# Substitutions in a nanobody against a single-stranded DNA-binding protein

The target was a single-stranded DNA-binding protein from Alphaproteobacteria.

Target sequence: MNNVNLAGRVAKDPETRGAVTTLIVATDRVKLRDGKTYVDDATGYTAKETEFHKVTCFNGLGKAGASRKKGDVVAITGRLHYSSWEDRDGVTRYGCEIIADKIDFF

Starting nanobody, numbered sequentially along the chain: EVQLVESGGGLVQPGGSLRLSCAASGFTFDDYLMSWVRQAPGKGLEWIGRIFDEWYIKYNPSLKSLVTISRDNSKNTLYLQMNSLRAEDTATYYCARADLLTYEMDYWGQGTTVTVSS

Predicted starting complex, target first:
């Protein structure tokens, strides 16, 4: 089974190329110190670990994803996809993306 | 074309404060992580920190008490506030644009020089 579930915010306006839309979804996890939340001195807010996820949406989901905007809250059901390629300098590059099977908006 | 231009460097006395600016153009500024990096004379690059928004700011732990990174997306400008400066903070300070997914810094400014000396 390859199944991913995310809930988070759209970090920037979607990028669409043909029938394919890419979202970047930010997810947060509250950090703990000695089992308790604490204030992050850098931000003045509760300390959290934020991660950014590439979400690729095809066809009908591509259209649904393209209607989103920065700041929208979304829930994604999908699968992990790893890839590799050589760039123009011959360096091997690696990627991880989530291929969306379902997008829910709030 | 992507441009990043640092300013605000100069000579400052030990214990002083300085605010550096980085003016950005040629891209959608608020869609990117922005970073500060410095290089002391004869030394390697030292990462200072990065910012996406008011909720996401990360610092080099060695520098976190000395610096504050901020940005004003309405002015396409990145800032670095430095306080209690010491001679070891003498360096060229660069701003760089970074990718949200990879954190790779793909465009750099030419730098602004800060000298901390009596």
């Amino acid at each position: 089974m390859n199944n991913v579930n995310l809930a988070g915010r759209v970090a920037k306006d979607p990028e669409t190329r043909g029938a394919v839309t890419t979202l970047i979804v930010a997810t947060d996890r509250v950090k703990l110190r000695d089992g308790k939340t604490y204030v992050d001195d850098a931000t003045g807010y509760t300390a959290k670990e934020t991660e950014f996820h590439k979400v690729t949406c095809f066809n009908g989901l591509g259209k649904a994803g393209a209607s989103r905007k920065k700041g929208d809250v979304v829930a994604i059901t999908g699968r992990l996809h790893y890839s590799s390629w050589e760039d123009r300098d011959g360096v091997t590059r690696y990627g991880c993306e989530i291929i969306a099977d379902k997008i829910d908006f709030f | 074309e992507v441009q990043l231009v640092e300013s605000g460097g100069g000579l400052v006395q030990p214990g002083g404060s300085l605010r550096l600016s980085c003016a950005a153009s040629g891209f959608t500024f608020d869609d990117y992580l922005m970073s500060w990096v410095r290089q002391a004379p004869g030394k390697g690059l030292e990462w200072i920190g990065r910012i996406f928004d008011e909720w996401y700011i990360k610092y080099n732990p060695s520098l976190k008490s000395l610096v504050t990174i901020s940005r004003d997306n309405s002015k396409n400008t990145l800032y670095l506030q430095m306080n209690s400066l010491r001679a070891e903070d003498t360096a060229t300070y660069y701003c760089a644009r970074a990718d949200l997914l990879t954190y790779e810094m793909d465009y750099w400014g030419q730098g602004t020089t800060v000298t901390v000396s009596s």

All structures and changes in binding described here were computed, not measured.

## D to R at position 30

Replacing D with R at position 30, in CDR1, left predicted binding about the same. D30 had formed a salt bridge and a backbone hydrogen bond with target K70. R30 kept the hydrogen bond and paired with target D13 instead, so one salt bridge may have compensated for the other. The starting design was retained.

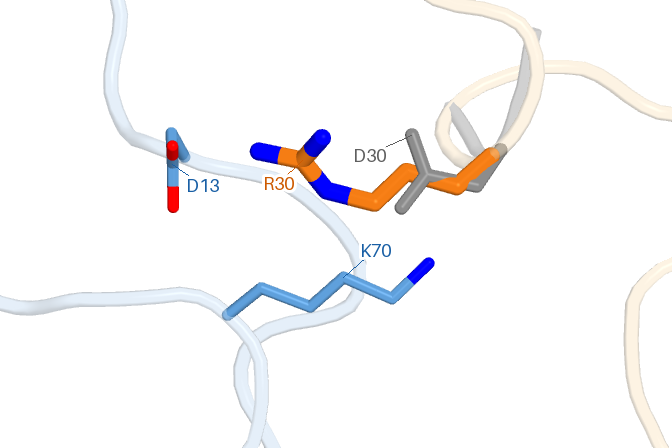
D to R at position 30 near target D13 and K70, with the old side chain gray, the new one orange and target residues blue. Dashes in these pictures mark polar contacts in a single prediction; the text goes by what most predictions agree on, which may be fewer bonds.

## Y to Q at position 56 and L to R at position 100

Y to Q at position 56 (CDR2) with L to R at position 100 (CDR3) was predicted to diminish binding sharply. Y56 had rested against target T50 and F52, and L100 against target I24 and F52. The mutant could not be placed reliably and was discarded. A charge on this hydrophobic patch was a plausible cause, although neither substitution was tested alone.

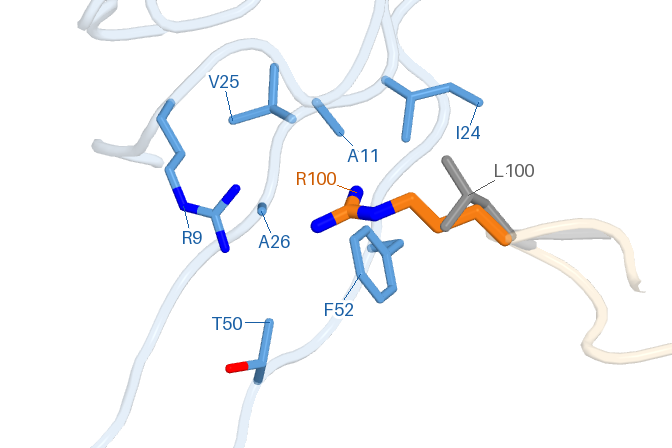
L to R at position 100, laid onto the earlier pose near target I24 and F52.

## W to R at position 55 and Y to T at position 56

The predicted effect of W to R at position 55 and Y to T at position 56, both in CDR2, was positive. R55 lay against target Y45, as the tryptophan had, while the smaller T56 kept target T50 but no longer reached target F52. Elsewhere, binder K64 gained a salt bridge with target D40, binder K58 was no longer near the like-charged target K31, and binder I57 lost contact with target A42. Better charge pairing may have explained the gain. This mutant became the best design so far.

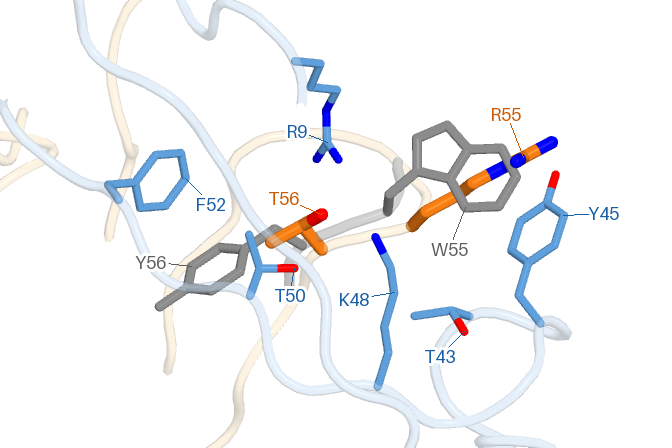
W to R at position 55 and Y to T at position 56, with target Y45, T50 and F52.

## D to L at position 30 and R to D at position 55

Combining D to L at position 30 with R to D at position 55 had a negative predicted effect. L30 still touched target K70 and kept the backbone hydrogen bond, but could not form the salt bridge. D55 left target Y45 for packing and a backbone hydrogen bond with target K48, and binder L101 lost target F52. Any of these losses could have mattered, and the pair was dropped.

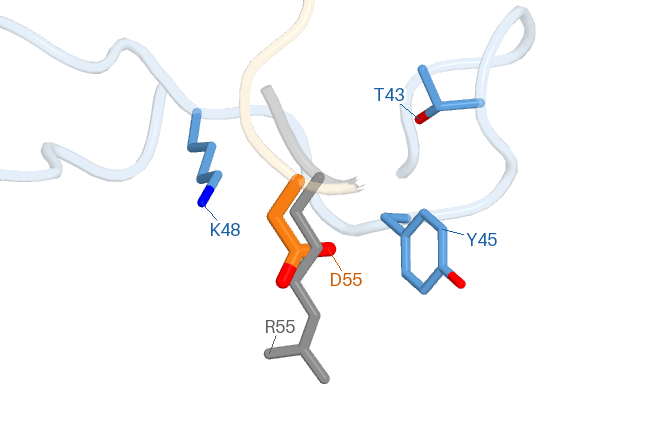
R to D at position 55, with target Y45 and K48.

## E to D at position 104

E to D at position 104, in CDR3, made little difference to predicted binding and was not kept. The shorter side chain lost the salt bridge with target R93, suggesting that this pairing contributed little.

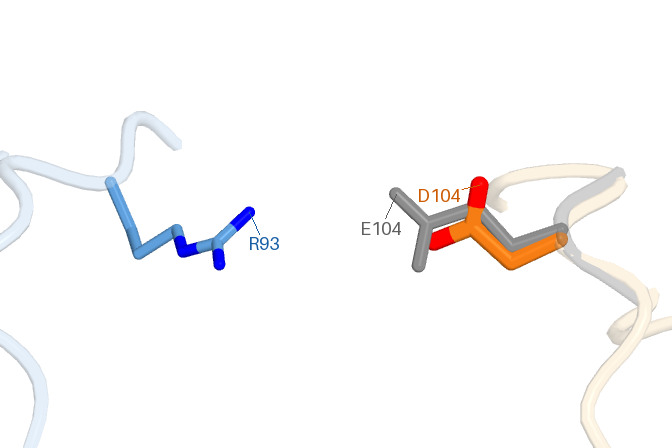
E to D at position 104, with target R93.

## R to I at position 55 and L to Y at position 100

A mutant carrying R to I at position 55 and L to Y at position 100 was predicted to diminish binding. I55 touched target Y45 and K48. Y100 kept target I24 and F52, reached A11 and K12, and hydrogen-bonded to the A11 backbone, while binder T56 gained a hydrogen bond to target K48.

However, binder L101 lost target F52, binder E104 lost its salt bridge, and binder D31 came near the like-charged target D13. The bulkier ring may have made its contacts at its neighbours' expense. Neither substitution was kept.

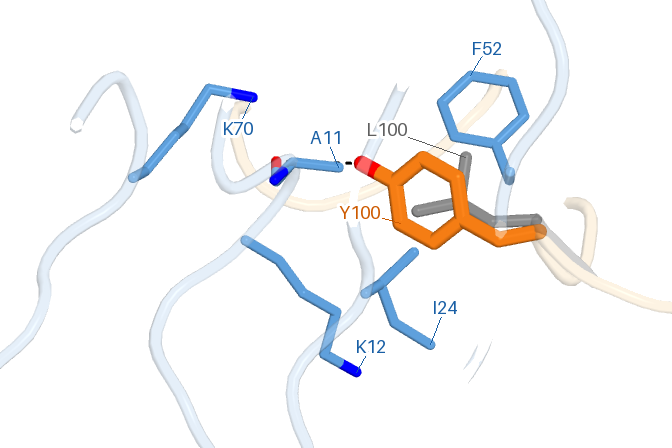
L to Y at position 100, with target A11, K12, I24 and F52.

## E to F at position 54 and L to V at position 100

For E to F at position 54 with L to V at position 100, the predicted effect was negative. In CDR2, F54 replaced a hydrogen bond to target Y45 with packing, and the shorter V100 reached target F52 but not I24. Binder R55 also lost target Y45, and binder D31 lost a salt bridge with target K70. The missing hydrogen bond or valine's limited reach may have been responsible, and the mutant was set aside.

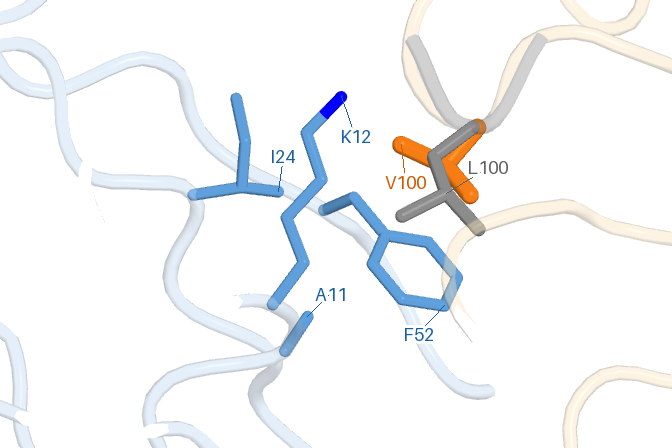
L to V at position 100, with target I24 and F52.

## L to I at position 33 and R to G at position 55

Together, L to I at position 33 and R to G at position 55 had a strongly negative predicted effect. L33, in CDR1, had only grazed target F52, while R55 had lain against target Y45. No dependable pose emerged to explain the loss, though glycine's flexibility or isoleucine's branching could have altered the loops. Both were rejected.

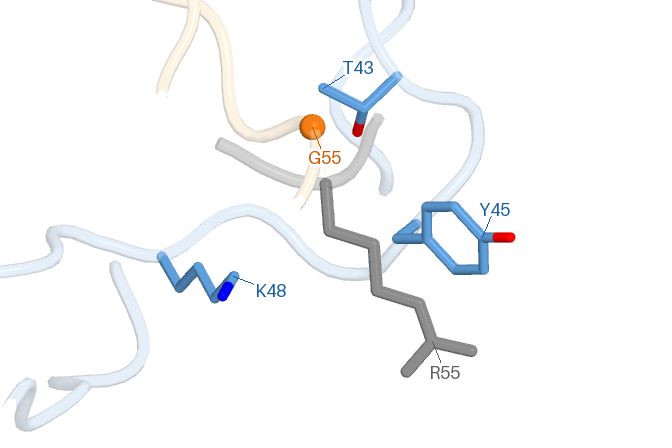
R to G at position 55, laid onto the earlier pose near target Y45 and K48.

## Y to V at position 32

Predicted binding was essentially unchanged by Y to V at position 32. Neither residue made a lasting contact with the target from this CDR1 site, and the tyrosine stayed.

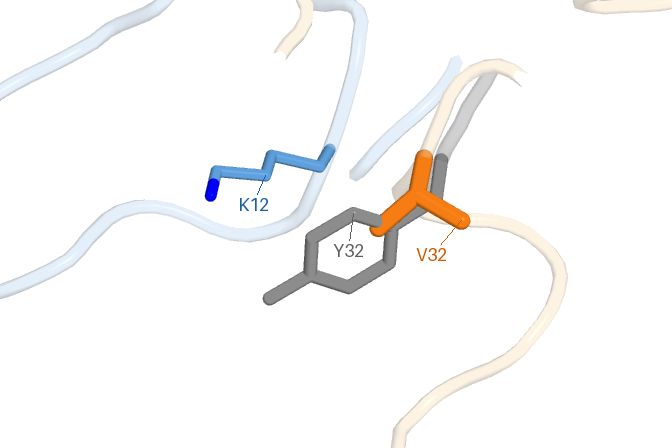
Y to V at position 32, with target K12.

## F to Y at position 52

F to Y at position 52, in the binder's CDR2, was predicted to boost binding. The ring still lay against target A11 and F52, and its new hydroxyl allowed a hydrogen bond to the A11 backbone. Binder T56 also gained a hydrogen bond to target K48, and binder L100 reached target K12. Tyrosine apparently added a polar anchor without sacrificing hydrophobic packing. The substitution joined the best design so far.

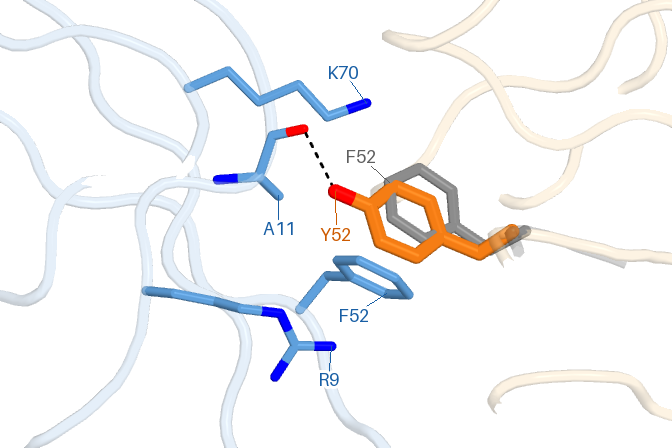
F to Y at binder position 52, with target A11 and F52.

## D to E at position 31 and R to L at position 55

D to E at position 31 with R to L at position 55 had a neutral predicted effect. In CDR1, E31 kept target K12 and exchanged the salt bridge with target K70 for a hydrogen bond to the backbone of target D13, whose negative charge remained close. L55 lay against target Y45 as arginine had. Binder D30 gained packing with target K70, while binder E54 lost its hydrogen bond to target Y45. Gains and losses seemed to balance, and neither substitution was adopted.

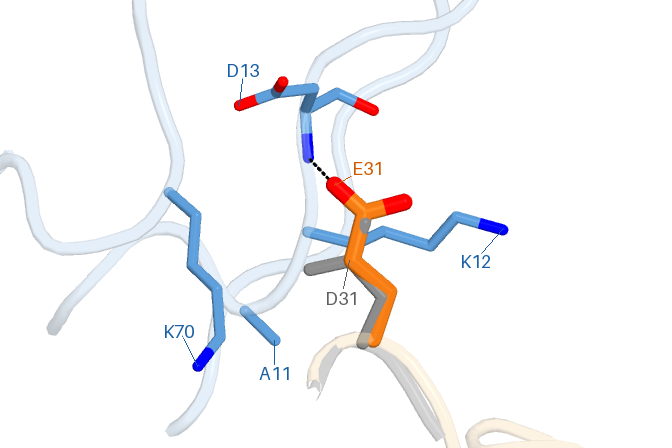
D to E at position 31, with target K12, D13 and K70.

## D to T at position 30

Changing D to T at position 30 scarcely altered predicted binding. T30 lost the salt bridge with target K70 but kept the backbone hydrogen bond, as R30 had, so the negative charge appeared dispensable. The best design so far retained D30.

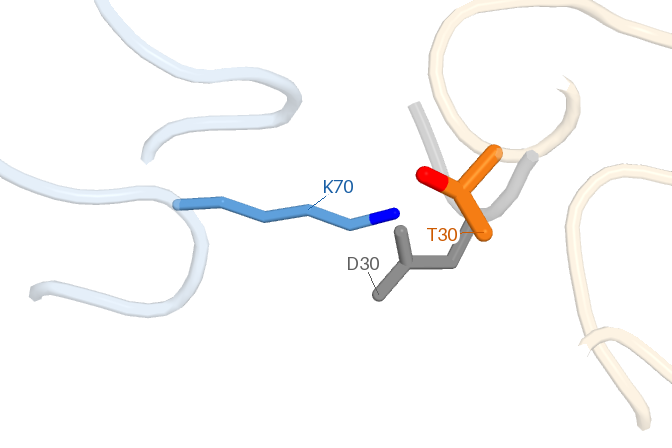
D to T at position 30, with target K70.

## D to G at position 31 and Y to T at position 103

Pairing D to G at position 31 with Y to T at position 103 gave a positive predicted effect. D31 had touched target K12 and paired with target K70, but sat near the acidic target D13, whereas G31 merely brushed K12. In CDR3, T103 gave up the tyrosine's slight contact with target F52, which binder L33 also ceased to touch.

Contacts were lost rather than gained, so they offered no clear explanation. Relief of repulsion from target D13 was one possibility, but neither substitution was isolated. Both were carried into the best design so far.

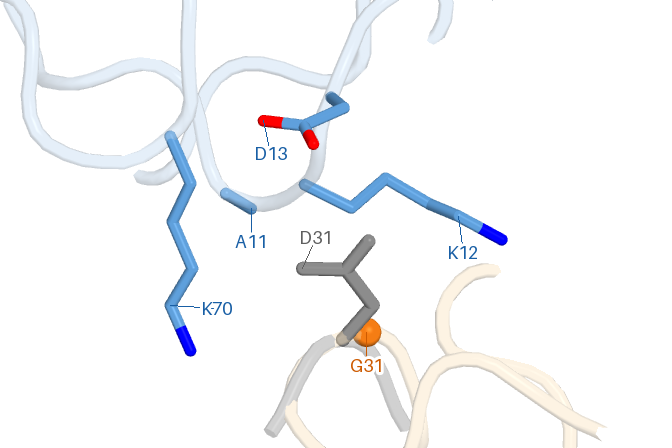
D to G at position 31, with target K12, D13 and K70.

## R to S at position 55

With R to S at position 55, predicted binding held steady. S55 still touched target Y45 and added a hydrogen bond to target K48, while binder E54 gained packing against Y45. A large or positive side chain therefore seemed unnecessary here, although R55 was retained.

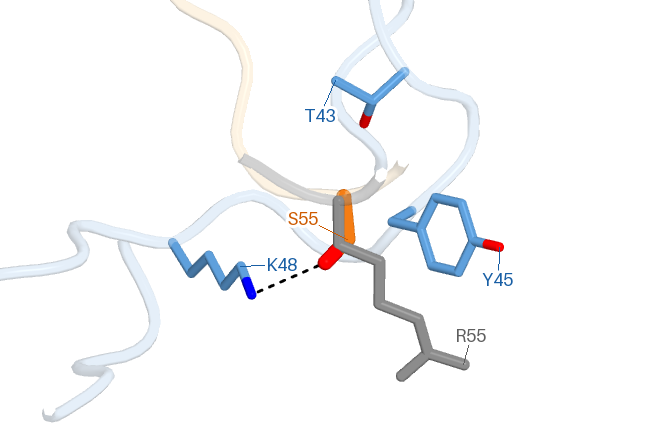
R to S at position 55, with target Y45 and K48.

## D to R at position 53 and Y to F at position 59

Two CDR2 substitutions, D to R at position 53 and Y to F at position 59, were predicted to diminish binding greatly. Y59 had rested on target A42. D53 had no persistent contact in the best design so far, though it had paired with target R9 in the starting design. An arginine near R9 might have been repelled, but without a reliable pose this remained conjecture. The mutant was discarded.

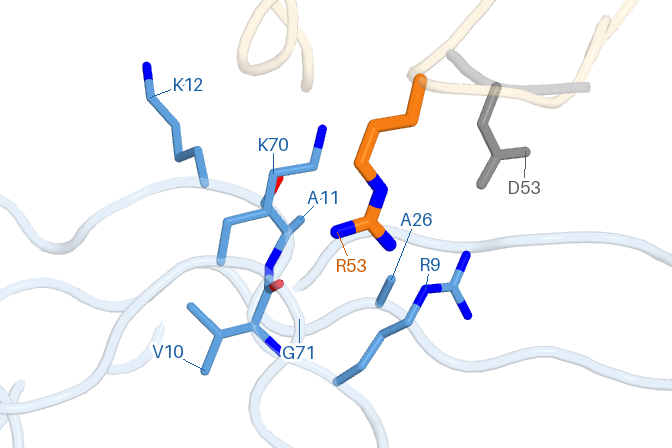
D to R at position 53, laid onto the earlier pose near target R9, A11 and K70.

## D to Q at position 30 and L to Q at position 100

The predicted effect of D to Q at position 30 with L to Q at position 100 was strongly negative. D30 had engaged target K70, and L100 had nestled against target K12, I24 and F52. The mutant had no trustworthy pose and was dropped. Since position 30 had tolerated arginine and threonine, a polar amide on the hydrophobic patch was the likelier cause.

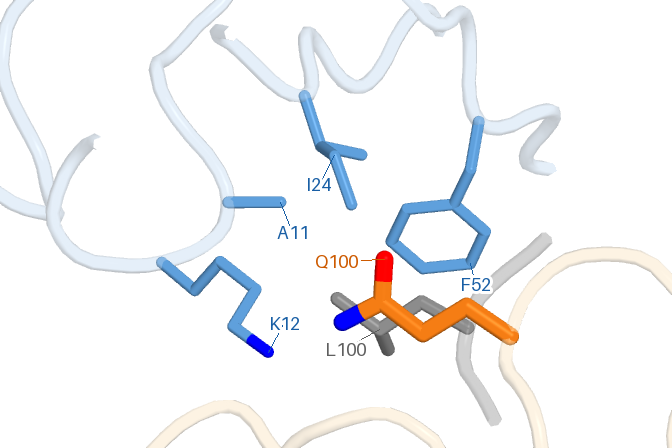
L to Q at position 100, laid onto the earlier pose near target K12, I24 and F52.

## The final design and what the target favored

Best design overall: EVQLVESGGGLVQPGGSLRLSCAASGFTFDGYLMSWVRQAPGKGLEWIGRIYDERTIKYNPSLKSLVTISRDNSKNTLYLQMNSLRAEDTATYYCARADLLTTEMDYWGQGTTVTVSS

This design carried D to G at position 31, F to Y at position 52, W to R at position 55, Y to T at position 56 and Y to T at position 103. Its predicted binding was far better than that of the starting design, and its interface was modelled with confidence.

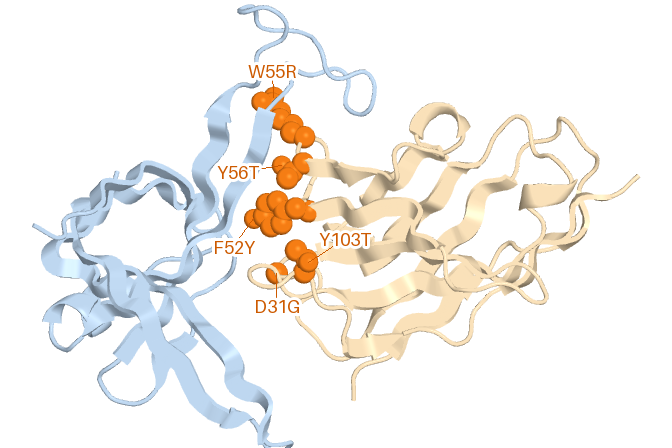
The final complex, with the target pale blue, the binder pale orange and side chains that differ from the start as orange spheres.

The predictions favored a hydrophobic core around target I24 and F52, covered by binder L100 and L101. The latter, never varied, also reached target H53 and K54. Beside them, tyrosine was preferred at binder position 52, where it combined ring packing with a hydrogen bond to the target A11 backbone.

Around this core, the favored design used polar side chains, with E54 bonding to target Y45 and T56 to target K48. Binder I57 and Y59 lay against target T43 and A42, and position 31 was small and uncharged. Positions 30 and 104 could each lose a salt bridge at little predicted cost, and position 55 accepted arginine, serine or leucine, all touching target Y45.

The predictions argued most consistently against replacing L100, since every mutant with a charged, polar, larger or smaller residue there fared worse. They also disfavored mutants with isoleucine at 33, arginine at 53, phenylalanine at 54 or 59, or glycine, aspartate or isoleucine at 55. All these warnings came from paired substitutions, so the blame on any single residue remained an inference.